The target is a PadR family transcriptional regulator from Halobacteria.

Target sequence: MNEDTVVNDLANCTAFQRDLLWALSHDDTHNGRSVKTELNDYYGEDLDHGRLTQTLDALVESDLIAKRTHHERTTEYRLTEHGRRALSARQAWQAGHRGDTTEEGHS

Starting antibody Fv, numbered sequentially along each chain: VH: QVQLQQSGAELVRPGTSVKVSCKASGYIFTDNFIEWIKQRPGQGLEWIGVIDPLKDTTNYNEKFRVKATLTADKSSSTAYMQLSSLTSDDSAVYFCARYPLYYWGQGTLVTVSA VL: DIVMTQAAPSVPVTPGESVSISCRSSKSVLDSFGSTYLFWFLQRPGQSPQVLIYRVSKRHSGVPDRFSGSGSGTAFTLRISRVEAEDVGVYYCMQDVQQPLTFGSGTRLEIK

All structures and binding effects here are computed rather than measured, and they may be mistaken.

## Round 1

Light-chain F33Y, in CDR-L1, is expected to hurt. Phe33 lies against the target's helical residues Gly32, Arg33, Lys36, His49 and Leu52. Tyrosine loses Lys36 and Leu52, and neighboring binder residues lose hydrogen bonds to target Thr74 and Thr75. The site may not accommodate the added hydroxyl. The starting design remains the reference, the best so far.

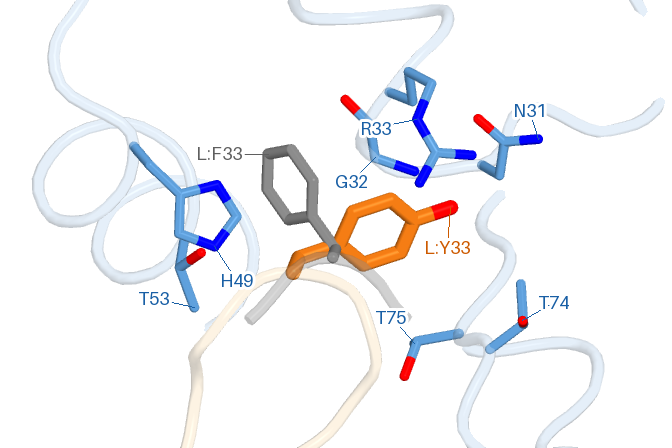
Light-chain F33Y near target Gly32, Arg33 and His49, with the old side chain gray, the new one orange and target residues blue. Each close-up shows one of several predicted models, with close polar atoms joined by dashes; only those that persist from model to model count as bonds in the text.

## Round 2

The calculation disfavors light-chain R55H. In CDR-L2, Arg55 rests on target Thr53 and forms a salt bridge with Asp57. Histidine, shorter and mostly neutral, keeps only a hydrogen bond to Asp57, so lost reach and charge are plausible costs.

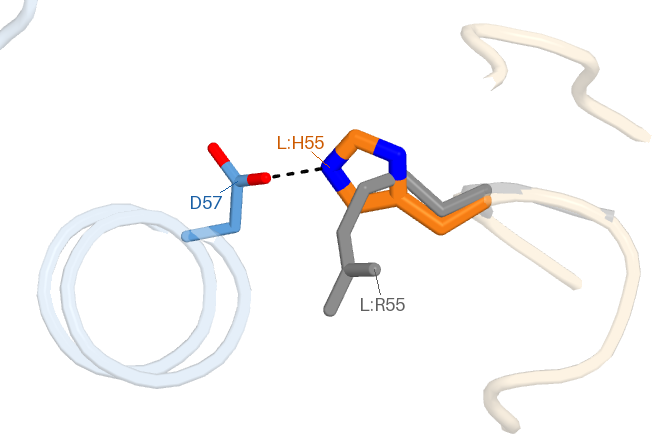
Light-chain R55H beside target Asp57, with the old binder laid onto the new pose.

## Round 3

Heavy-chain R98N is expected to hurt badly. Arg98, in CDR-H3, forms a salt bridge with Asp63 in a target loop, which short, neutral asparagine cannot reproduce. The variant has no reliably predicted binding arrangement, suggesting that this arginine anchors the complex.

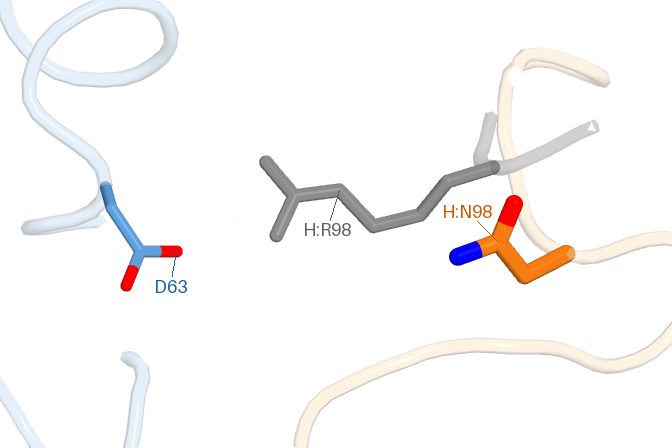
Heavy-chain R98N near target Asp63.

## Round 4

Heavy-chain D31S and F33H, together with light-chain F33L, are strongly disfavored by the calculation. In the reference, heavy-chain Asp31 engages target Arg78, Thr80 and Glu81, heavy-chain Phe33 leans on target Arg68, and light-chain Phe33 covers the helical patch. The variant cannot be placed with confidence, and this round cannot single out a responsible swap.

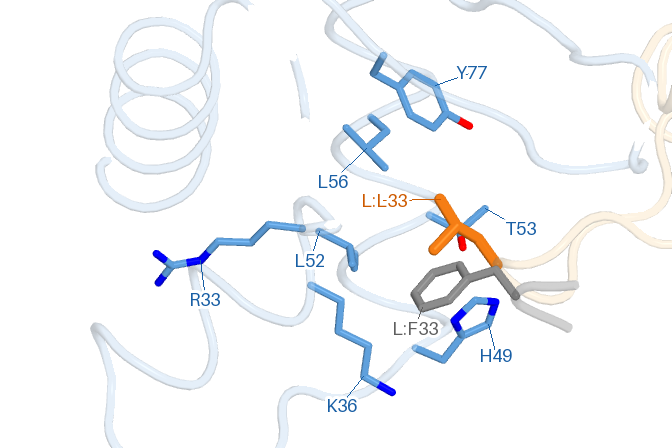
Light-chain F33L near target Arg33, Lys36, His49 and Leu52.

## Round 5

Combining light-chain Y37E, V97L and Q99A is expected to hurt considerably. Glu37 forms a salt bridge with target Lys67, replacing tyrosine's packing there and its hydrogen bond to target Tyr77. In CDR-L3, Leu97 adds a backbone hydrogen bond to target Arg73, while Ala99 loses glutamine's contact with target Thr69. A new salt bridge does not guarantee a gain, though the blame cannot be divided.

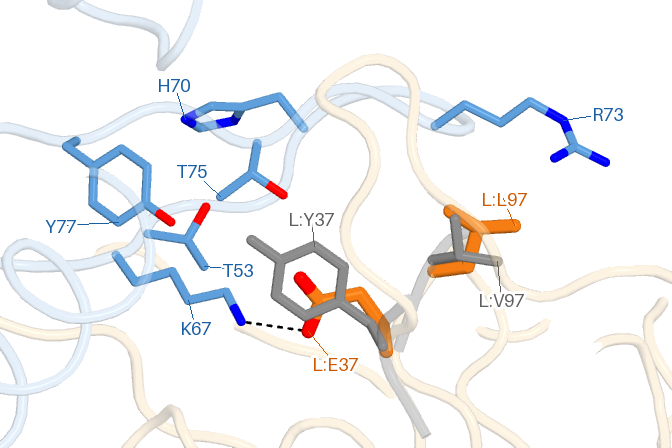
Light-chain Y37E and V97L around target Lys67, Arg73 and Tyr77.

## Round 6

Heavy-chain V50L with light-chain V29T and Y37L is expected to make little difference, so the reference stays. Heavy-chain position 50 has no lasting target contact either way, and light-chain position 29 only grazes target Arg73. Leu37 gives up tyrosine's contacts with target Lys67 and Tyr77, which suggests they are dispensable or compensated for here.

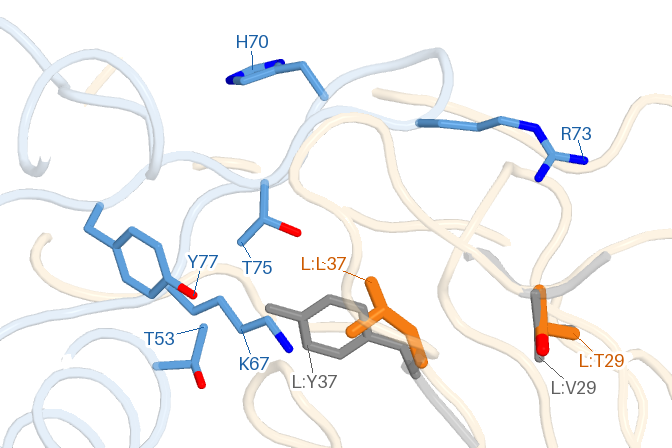
Light-chain Y37L and V29T near target Lys67, Arg73 and Tyr77.

## Round 7

The calculation heavily disfavors heavy-chain Y99D with light-chain F33K and S61T. Heavy-chain Tyr99 had covered target Lys67, Arg68 and Thr69, whereas light-chain Ser61 only brushed target Glu61. Lysine at light-chain position 33 would bring positive charge toward target Arg33 and Lys36. Repulsion is possible, but without a dependable model of the complex the cause stays open.

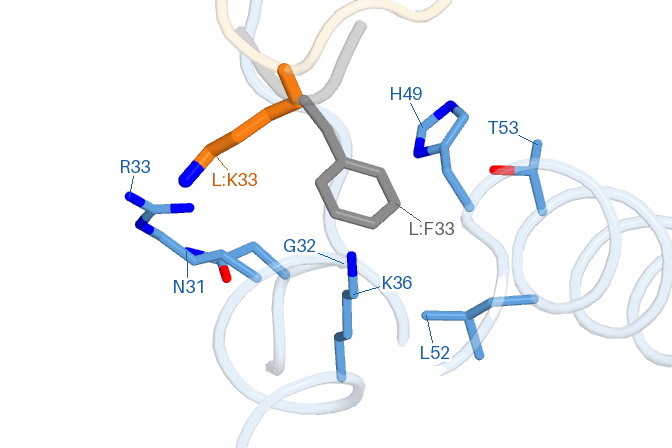
Light-chain F33K near target Arg33 and Lys36, with the variant laid onto the earlier design's pose.

## Round 8

Heavy-chain F33A is expected to hurt severely. This CDR-H1 ring lies against Arg68 on a target strand, and trimming it to a methyl group leaves no credible predicted complex. The ring probably supplies essential packing, and may also support the surrounding binder loops.

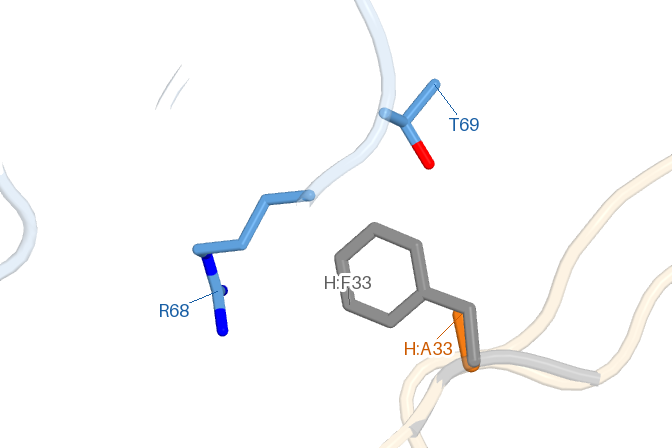
Heavy-chain F33A near target Arg68 and Thr69, with the variant laid onto the earlier design's pose.

## Round 9

Heavy-chain L54F and Y99N, joined by light-chain R55K, are disfavored by the calculation. Phe54 packs against target Arg78, which leucine hardly reached, but Asn99 keeps only target Arg68 from tyrosine's footprint. Lys55 preserves the salt bridge to target Asp57 while losing Thr53. Heavy-chain Asp52 also loses its salt bridge to target Arg68. None of these effects is isolated.

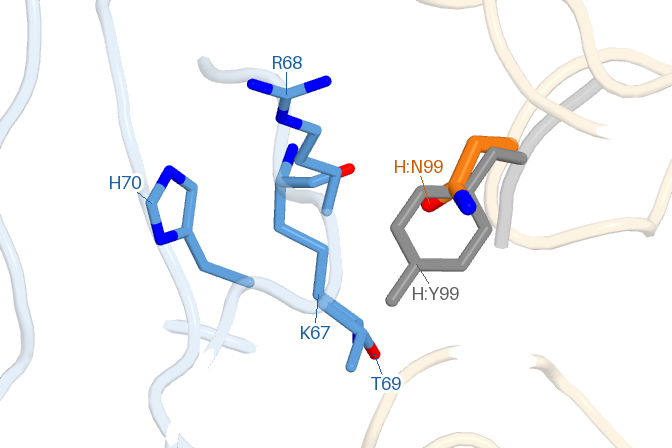
Heavy-chain Y99N beside target Lys67, Arg68 and Thr69.

## Round 10

Heavy-chain D31E and R98K plus light-chain D96S are expected to hurt greatly. The first lengthens the side chain facing target Thr80 and Glu81, the second alters the partner of target Asp63, and the third removes the charge paired with target Lys67. No trustworthy arrangement emerges, so the contacts cannot say which matters most.

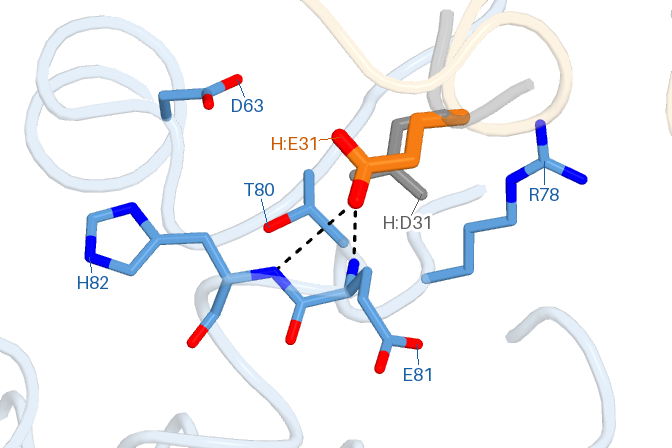
Heavy-chain D31E near target Arg78, Thr80 and Glu81.

## Round 11

Light-chain F33L is favored by the calculation and becomes the reference. Of phenylalanine's broad helical footprint, leucine retains only target Gly32. Elsewhere, heavy-chain Phe33 gains packing against target Lys67 and Arg78, heavy-chain Asp31 bonds to the backbone of target His82, and heavy-chain Asp52 loses its salt bridge to target Arg68.

A smaller nonpolar side chain may let the whole antibody settle differently, consistent with bulkier tyrosine faring worse. The setback in round 4 therefore probably came from the heavy-chain swaps or the combination.

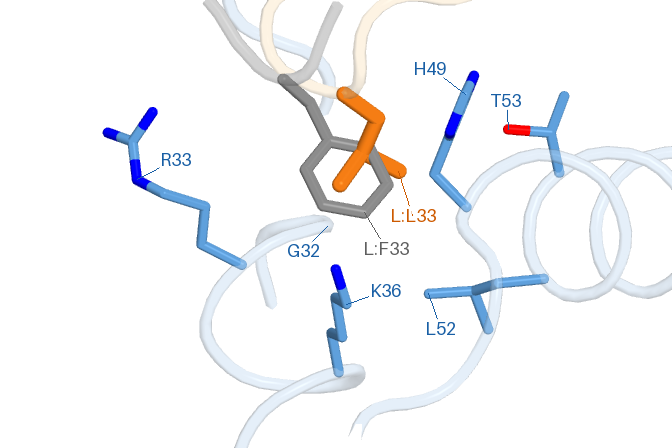
Light-chain F33L near target Gly32, Arg33, Lys36 and Leu52.

## Round 12

Light-chain S35I, in CDR-L1, is expected to hurt. Serine both touches and hydrogen-bonds to target Thr53, while isoleucine can only pack against it. Nearby, light-chain Tyr37 loses a hydrogen bond to target Asp57. This spot appears to suit a small hydroxyl-bearing residue.

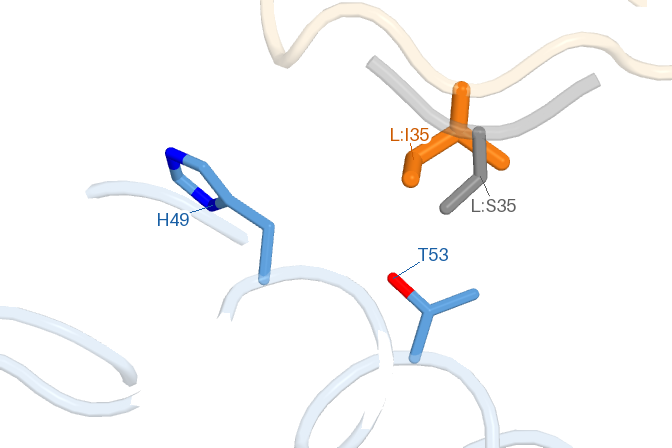
Light-chain S35I near target His49 and Thr53.

## Round 13

Heavy-chain Y99N with light-chain S32E and Q99L is expected to help, and all three swaps enter the reference. Glu32 keeps serine's backbone hydrogen bond to target Arg73, adds packing against target Asn31, Gly32, Arg33 and Thr74, and bonds to the backbone of Gly32 and Arg33. A carboxylate is well suited to accepting such bonds from backbone amides.

Light-chain Leu99 still lies against target Thr69, His70 and His71, without glutamine's hydrogen bonds. Heavy-chain Asn99 gives up tyrosine's packing on target Lys67 and bond to Thr69. Glu32 is the most visible gain, but the credit belongs to the set.

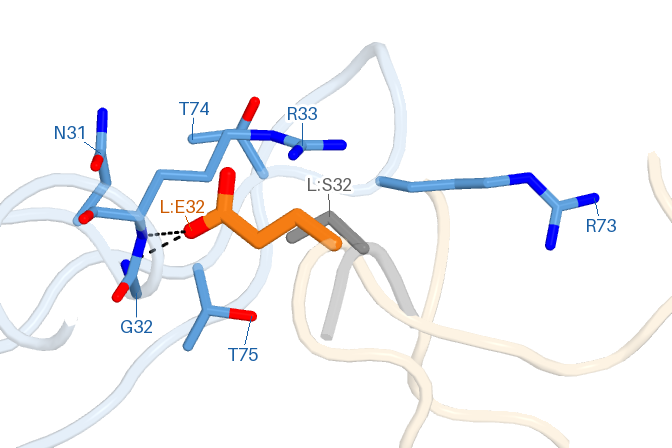
Light-chain S32E among target Asn31, Gly32, Arg33 and Arg73.

## Round 14

The calculation strongly disfavors heavy-chain D52V. In the current reference, this CDR-H2 aspartate forms a salt bridge with target Arg78, despite sitting near target Glu76. Valine merely rests on target Arg68, and heavy-chain Phe33 also loses Arg78. The acid may hold that arginine in place for the ring.

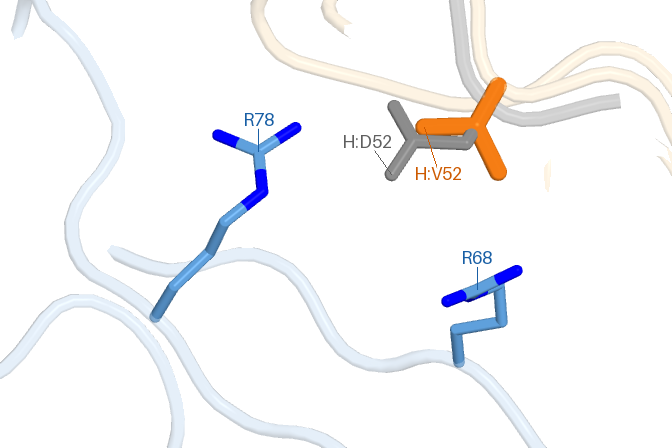
Heavy-chain D52V near target Arg68 and Arg78.

## Round 15

Light-chain S28P is expected to be roughly neutral and is not carried forward. Proline loses serine's side-chain hydrogen bond to target Arg73 but keeps the backbone one, suggesting that the hydroxyl contributes little.

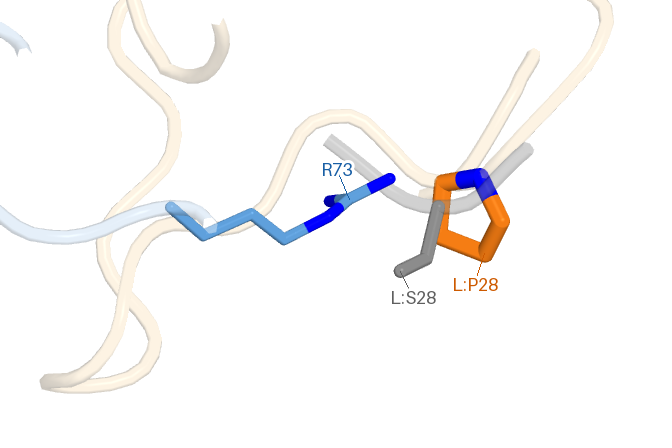
Light-chain S28P beside target Arg73.

## The final design

The best design comes from round 13 and carries heavy-chain Y99N and light-chain S32E, F33L and Q99L. The calculation strongly favors it over the start and models its interface with confidence.

Final sequence: VH: QVQLQQSGAELVRPGTSVKVSCKASGYIFTDNFIEWIKQRPGQGLEWIGVIDPLKDTTNYNEKFRVKATLTADKSSSTAYMQLSSLTSDDSAVYFCARNPLYYWGQGTLVTVSA VL: DIVMTQAAPSVPVTPGESVSISCRSSKSVLDELGSTYLFWFLQRPGQSPQVLIYRVSKRHSGVPDRFSGSGSGTAFTLRISRVEAEDVGVYYCMQDVQLPLTFGSGTRLEIK

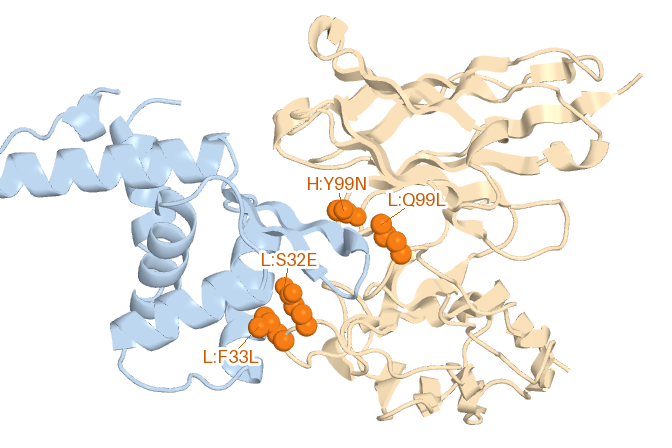
The final complex, with the target pale blue, the binder pale orange and side chains that differ from the start as orange spheres.

## What this target wants

On the heavy chain, the predictions favor Arg98 opposite target Asp63, an acid at position 52 opposite target Arg78, and a large ring at position 33 across the target's strands. Replacing any of these alone with a small neutral residue brought a large predicted loss.

On the light chain, they favor Arg55 against target Asp57, a small hydroxyl at position 35 beside target Thr53, and leucine at position 33, which in the final model meets target Gly32, Lys36 and Leu52. They argue against histidine at 55, isoleucine at 35 and an aromatic ring at 33. Light-chain Glu32, reaching the backbone of target Gly32 and Arg33, is favored as a set with light-chain Leu99 and heavy-chain Asn99. Around target Arg73, the models retain backbone hydrogen bonds from CDR-L1 while tolerating a different side chain at light-chain position 28.